Fitting a nanobody to a Streptomyces recombinase

The site on this target, a Streptomyces protein containing a resolvase/invertase-type recombinase catalytic domain, poses a problem of mixed chemistry. Its helices display greasy side chains beside a run of acidic residues and arginines. A binder has to cover the hydrophobic surface while leaving those charges either paired or in contact with water.

Target sequence: MATPPRLAYGYLRVLPGMGIQDVLRVQRDLVVFAEENGLVLADVFVEAKWQQLKAWQEVVTHCHTKNVANVVMPSPQHLHQIPVLAGIMRDEVEREIGGTLWLVEPLGQNAPAGQEAGRDR

Starting nanobody (VHH): QVQLVETGGGLVQPGGSLRLSCTASGFTISSYSMNWVRQAPGKGLEWLSGIGYKLGRTYYADSVKGRFTISRDNAKNTLYLQMNSLQPDDTAVYFCARLRLEGLGLYFDYWGQGTQVTVSS

Co-folded model of the target and the binder:
């Protein structure tokens, strides 16, 4: 039984040390990951000057105006270099977009979604 | 009117335990990332722990990992910090704070008044 595809936007920053071939590889990785998870990438936004947030602001705007609830990023380093802060930022990004942030390379093994709901009650 | 009120502080001997509570009003705590921060006498603010939006993923500073446990009770709109194996350098005012994201930067928009924890023999 086929389910309808879920739309997503890709987002990546050109981090220090990334060349053009790294960017192309990362974009391919986003597409493969999206397909493996039942997502269709509607667009991929690239922050060419990694210290700026122009492309990120566009992603957030498009999530709200186009009613897209999924964003895919390559790894936690595209949020923050410090892993604890990247995890906190993932939670806050999900709140801001009203949806799910997907990481091709996940945060550490002990950051599960979902199973903590029973303990929060 | 957003309010955060900490309780549960006090005087405890080294090796002892305390449970801090933070009751929120004016918002639902599971709709935001909630955090504990402390300020020791004559020192700056030190982030200790956070619990994330909706799913309740937990995060800890290295200095308290294994000794402190953050949790929340959504029915009571209350955040908790269980502190075990307390030592004199844990002496501080403990605040709960609500975390927000602006762009890709994190900040605390509301703070409680704090509760004093004193660990001395």
């Amino acid at each position: 039984m086929a389910t309808p595809p879920r739309l997503a936007y890709g987002y990546l920053r050109v981090l220090p040390g990334m060349g053009i071939q790294d960017v192309l590889r990362v974009q391919r990785d986003l597409v493969v990951f999206a397909e493996e998870n039942g997502l269709v990438l509607a667009d991929v936004f690239v922050e060419a000057k990694w210290q700026q947030l122009k492309a990120w602001q566009e992603v957030v705007t498009h999530c709200h105006t186009k009613n897209v609830a999924n964003v895919v990023m390559p790894s936690p380093q595209h949020l923050h270099q410090i892993p604890v802060l990247a995890g906190i930022m993932r939670d806050e990004v999900e709140r801001e977009i009203g949806g799910t942030l997907w990481l091709v390379e996940p945060l550490g093994q002990n950051a599960p979604a979902g199973q903590e709901a029973g303990r929060d009650r | 009117q957003v309010q955060l009120v900490e309780t549960g502080g006090g005087l405890v001997q080294p090796g002892g335990s305390l449970r801090l509570s933070c009751t929120a009003s004016g918002f639902t705590i599971s709709s935001y990332s909630m955090n504990w921060v402390r300020q020791a006498p004559g020192k700056g603010l030190e982030w200790l722990s956070g619990i994330g939006y909706k799913l309740g993923r937990t995060y800890y500073a290295d200095s308290v990992k294994g000794r402190f446990t953050i949790s929340r009770d959504n029915a009571k709109n209350t955040l908790y910090l269980q502190m075990n194996s307390l030592q004199p350098d844990d002496t501080a005012v403990y605040f709960c704070a609500r975390l927000r994201l602006e762009g890709l930067g994190l900040y605390f928009d509301y703070w409680g008044q704090g509760t004093q924890v004193t660990v001395s023999s």

All structures and outcomes here are computed, with no binding measurements behind them. Residues are numbered sequentially along each chain, not by an antibody scheme. Every substitution is in the binder, and each mutant is made from and compared with the running best, initially the starting design.

Does the Tyr53Asp, Gly56His, Arg57Lys mutant hold the target more tightly? Prediction: Seemingly not; its grip loosens. Before these CDR2 changes, Tyr53 rests against target Arg95, Arg57 forms salt bridges with target Asp91 and Glu94, and Gly56 has no steady partner. The mutant cannot be placed reliably. Trading a ring for an acid near this acidic stretch may hurt, but the effects cannot be separated.

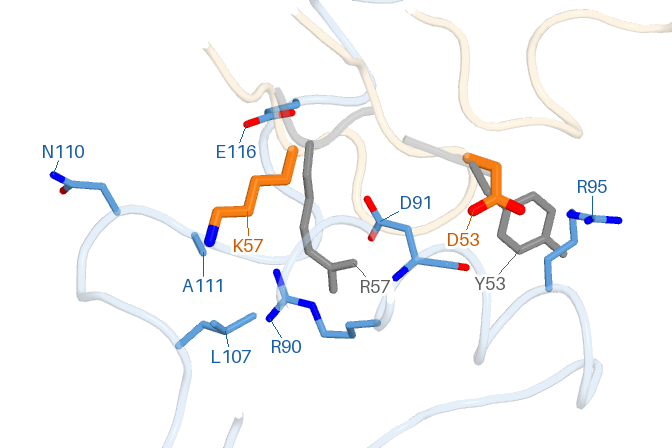
Arg57Lys and Tyr53Asp are laid onto the earlier pose near target Arg90, Asp91 and Arg95, with old side chains gray, new ones orange and target residues blue. Only one of the repeated predictions is pictured each time, with dashes for its possible hydrogen bonds; some don't hold up in repeat predictions, and the text doesn't count them.

If we swap in Gly56Arg, Arg57Lys and Leu104Pro, does the binder hold on any differently? Prediction: Yes, it loses hold. In the starting design, CDR3 Leu104 nestles against target Arg13, Leu53, Trp56 and Met89. Proline could shrink that contact and bend the loop, while lysine may not reproduce the salt bridges of Arg57. No dependable pose emerges to check either idea.

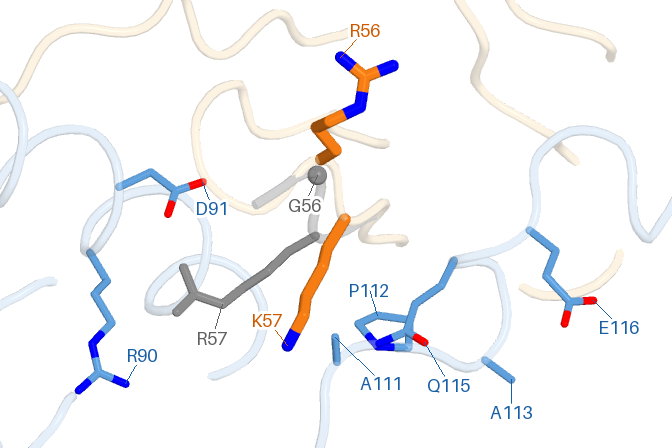
Arg57Lys and Gly56Arg are shown near target Arg90, Asp91 and Glu116.

Do Gly52Ser, Leu101Tyr and Gly105Gln damage binding? Prediction: They don't; binding improves, and this mutant becomes the running best. In CDR2, Ser52 hydrogen-bonds to target Asp91, which glycine only grazed. In CDR3, Tyr101 keeps leucine's contacts with target Glu92 and Val93, adds Met89 and hydrogen-bonds to Glu96, while Gln105 newly reaches target Leu53. The pose shifts too, so the gain belongs to the set.

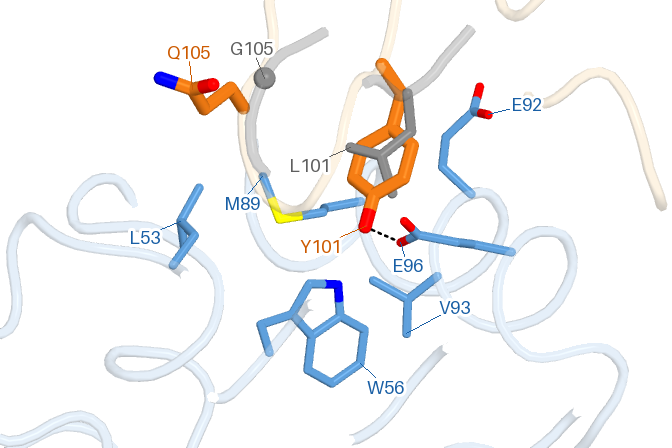
Leu101Tyr and Gly105Gln are shown with target Leu53, Met89, Glu92, Val93 and Glu96.

Does the Ser33Arg, Leu104Asp, Leu106Trp mutant hold on more tightly? Prediction: Seemingly not; its grip loosens greatly. In the running best, CDR1 Ser33 hydrogen-bonds to target Glu92, Leu104 fills a pocket of target Tyr11, Leu53, Trp56 and Met89, and CDR3 Leu106 lies on target Leu85 and Met89. The mutant finds no reliable pose. Burying an acid in that pocket is probably costly, and the two larger side chains may crowd the interface.

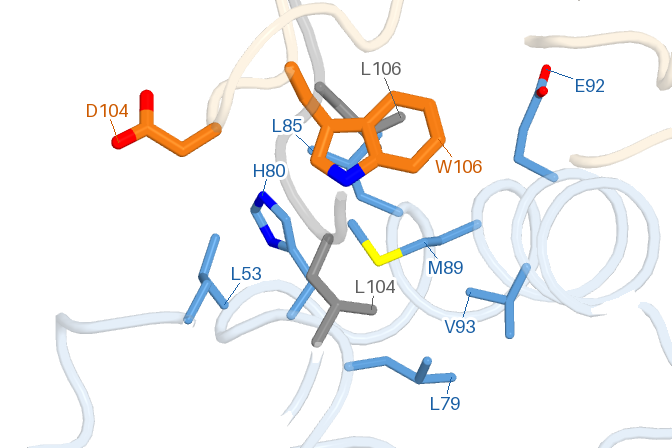
Leu104Asp and Leu106Trp are laid onto the earlier pose near target Leu53, Leu85 and Met89.

If we swap in Arg100Ala, does the hold change? Prediction: Not really; it is much as before, and the substitution is not kept. Neither residue at this CDR3 position touches the target steadily, which may explain the indifference, although the pose shifts and binder Tyr59 leaves target Asn110.

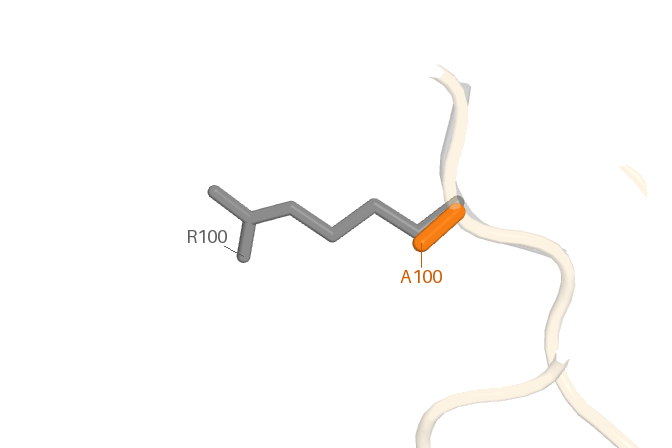
Arg100Ala is shown with no target residue near enough to draw.

Does Ile29Val damage binding? Prediction: It doesn't; binding is stable, and the running best stands. This CDR1 position has no lasting target contact before or after. The pose moves, but trimming a carbon here appears to matter little.

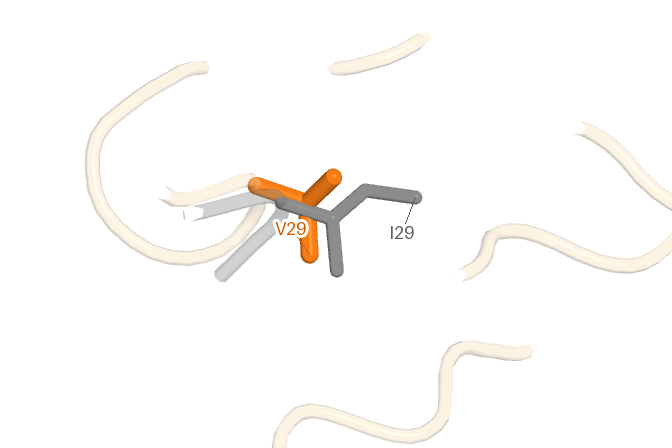
Ile29Val is shown with no target residue within drawing range.

Does the Ser31Phe, Tyr59Asn, Tyr101His mutant grip more tightly? Prediction: Seemingly not; its grip is far looser. CDR1 Ser31 only brushes target Arg95, but CDR2 Tyr59 covers target Val84, Gly87 and Ile88 and hydrogen-bonds to the Gly87 backbone. Asparagine probably cannot cover that surface, and histidine may fall short of target Glu96, which Tyr101 reaches. With no trustworthy pose, the blame stays unassigned.

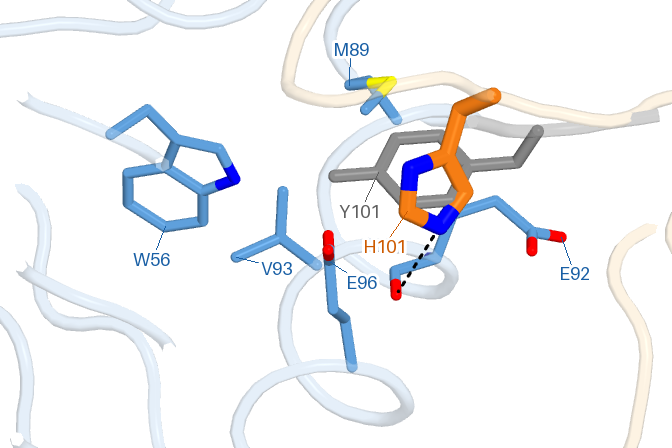
Tyr101His is shown with target Trp56, Met89, Glu92, Val93 and Glu96.

If we swap in Tyr53Val, Leu55Glu and Leu104Val, does the binder hold on differently? Prediction: Yes, it loses much of its hold. In the running best, Tyr53 touches target Glu92 and hydrogen-bonds to Arg95, CDR2 Leu55 has no steady contact, and Leu104 occupies the pocket. The mutant's placement is uncertain. Valine may fit the pocket poorly, and the acidic target helix may repel the added glutamate.

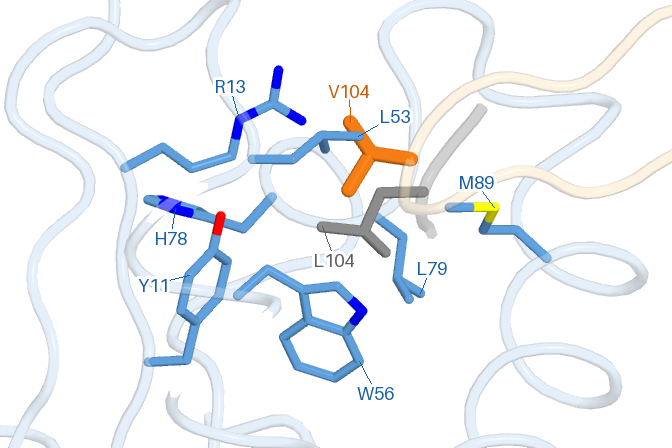
Leu104Val is shown among target Tyr11, Leu53, Trp56 and Met89.

Does Leu104Ile damage binding? Prediction: It does; binding suffers badly. Leucine's fit against target Tyr11, Leu53, Trp56 and Met89 gives way to a complex with no reliable pose. Isoleucine has the same size and similar greasiness, so shape is the likely cause. Like valine, it branches next to the backbone, which may obstruct the pocket or alter the loop.

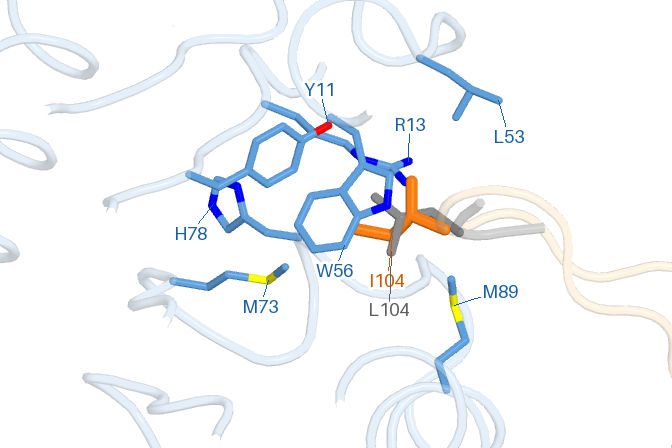
Leu104Ile is shown among target Tyr11, Leu53, Trp56 and Met89.

Does the Tyr53Val, Tyr59Phe, Leu104Trp mutant hold on more tightly? Prediction: Seemingly not; its grip stays similar, and it is not carried forward. Trp104 keeps leucine's partners and extends to others, including target Met73, His78 and Leu79, so the pocket appears to accept a large ring. Meanwhile, Val53 and Phe59 keep most of their packing but lose the hydrogen bonds to target Arg95 and Gly87. Gains and losses may cancel.

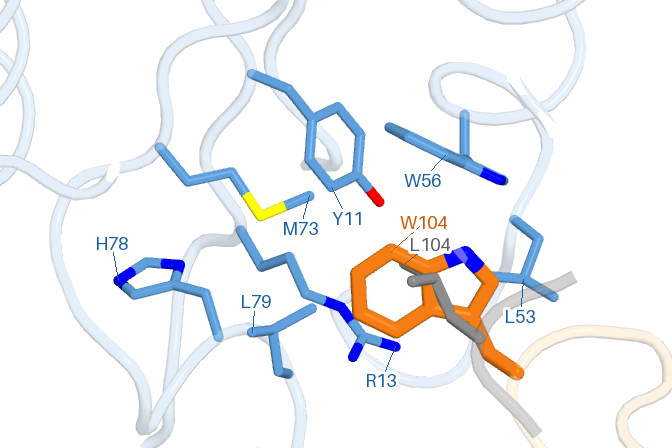
Leu104Trp is shown with target Tyr11, Trp56, Met73, His78 and Leu79.

If we swap in Ser33Thr, Gly103Asp and Phe108Leu, does the hold change? Prediction: Yes, it holds on far better, and this becomes the running best. In CDR3, where glycine only skimmed the surface, Asp103 hydrogen-bonds to target Gln57 despite the like charge of target Glu96 nearby. Thr33 preserves the bond to target Glu92, and CDR3 position 108 has no steady contact either way. The pose shifts: binder Ser31 and Tyr59 gain hydrogen bonds to target Arg95 and Asp91 respectively, while binder Tyr53 loses its bond to Arg95. No single substitution can claim the gain.

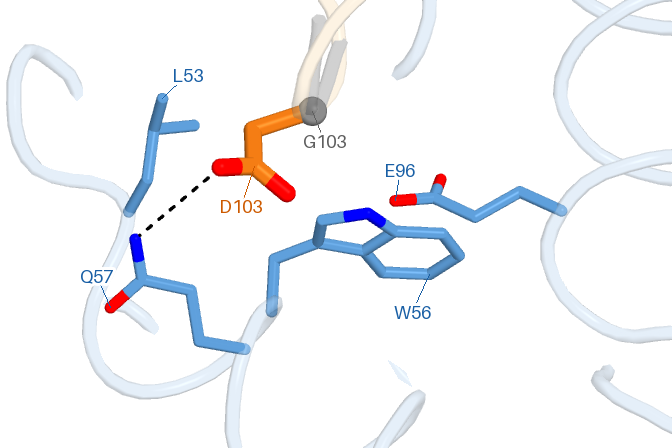
Gly103Asp is shown with target Leu53, Trp56, Gln57 and Glu96.

Does Tyr53Trp damage binding? Prediction: It doesn't; binding improves, and the substitution joins the running best. Tryptophan gives up tyrosine's hydrogen bond to the backbone of target Asp91 but still lies against Asp91 and Arg95. Its binder neighbour Lys54 now touches target Asp91 and forms a salt bridge with Glu94, suggesting that the larger ring seats CDR2 more favorably.

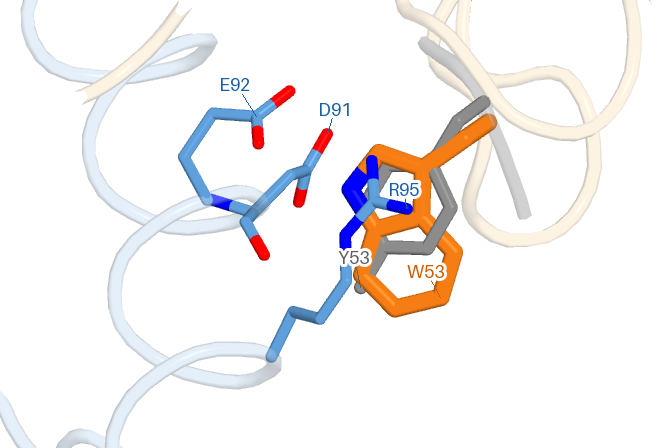
Tyr53Trp is shown with target Asp91, Glu92 and Arg95.

Does the Ser52Asp, Arg57Lys, Asp103Asn mutant grip more tightly? Prediction: Seemingly not; its grip loosens. Asp52 sets a negative charge beside target Asp91 where serine offered a hydrogen bond. Lys57 fails to keep arginine's salt bridge to that same acid, and binder Tyr59 loses its bond there too. Asn103 still touches target Gln57 but no longer hydrogen-bonds to it. Stripping Asp91 of partners is a plausible cause.

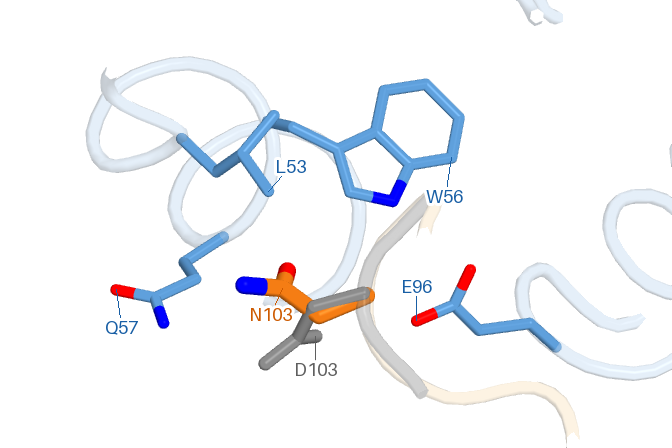
Asp103Asn is shown with target Leu53, Trp56, Gln57 and Glu96.

If we swap in Ser52Gly, Arg57Pro and Leu99His, does the binder hold on differently? Prediction: Yes, its hold weakens sharply. Glycine and proline remove the hydrogen bond and salt bridge to target Asp91. In CDR3, His99 loses leucine's contact with target Glu92, and framework Trp47 comes away from target Leu85 and Ile88. Again the loss accompanies a poorly partnered Asp91, though altered packing may contribute.

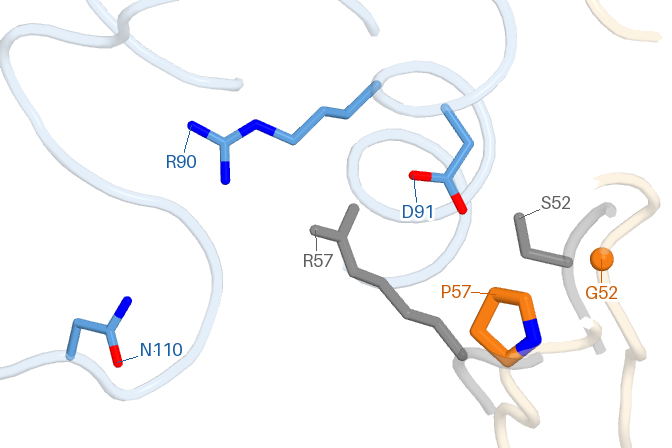
Arg57Pro and Ser52Gly are shown with target Arg90, Asp91 and Asn110.

Does Tyr101Leu damage binding? Prediction: It does; binding suffers severely, so tyrosine stays. Leucine still meets target Met89, Glu92 and Val93 but loses both the packing and the hydrogen bond with Glu96. This lone reversion isolates the value of Tyr101 and suggests that its reach and hydroxyl group matter.

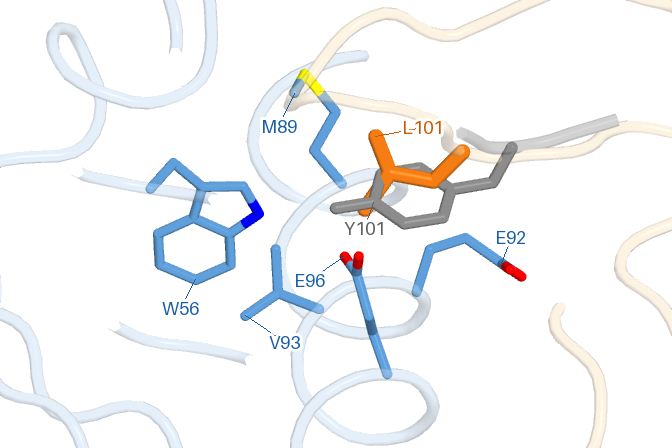
Tyr101Leu is shown with target Trp56, Met89, Glu92, Val93 and Glu96.

The overall best carries Ser33Thr, Gly52Ser, Tyr53Trp, Leu101Tyr, Gly103Asp, Gly105Gln and Phe108Leu. It is predicted to bind far better than the start, with moderate confidence in the modelled interface.

Final sequence: QVQLVETGGGLVQPGGSLRLSCTASGFTISSYTMNWVRQAPGKGLEWLSGISWKLGRTYYADSVKGRFTISRDNAKNTLYLQMNSLQPDDTAVYFCARLRYEDLQLYLDYWGQGTQVTVSS

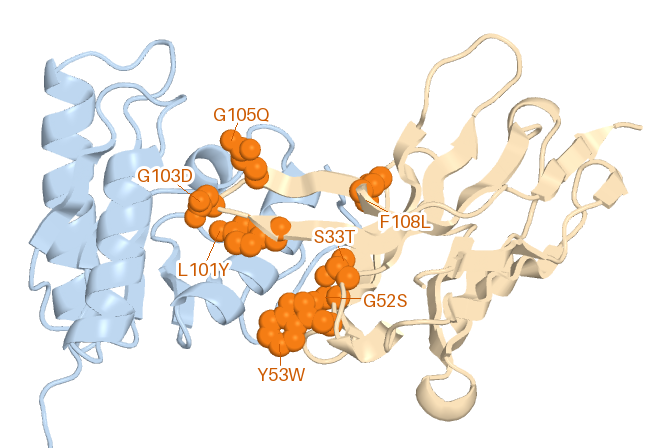
The whole final complex is shown with the target pale blue, the binder pale orange and side chains that differ from the start as orange spheres.

Against this target, the predictions favor hydrophobic packing bordered by partners for the acids. The clearest evidence supports leucine at binder position 104 in the pocket by target Trp56 and Met89, tyrosine at 101 reaching target Glu96, and tryptophan at 53 against target Asp91 and Arg95. Tryptophan at 104 also appears tolerated. Binder Trp47, Tyr59 and Leu106 cover the greasy surface around target Ile88.

On less direct evidence, the predictions favor surrounding target Asp91 with binder Ser52, Arg57 and Tyr59, and pairing binder Thr33, Lys54 and Asp103 with target Glu92, Glu94 and Gln57 respectively. They disfavor isoleucine at binder position 104 and leucine at 101. Valine, proline or aspartate at 104, an acid at 52 and replacements for Arg57 also look best avoided, although each appears only alongside other substitutions.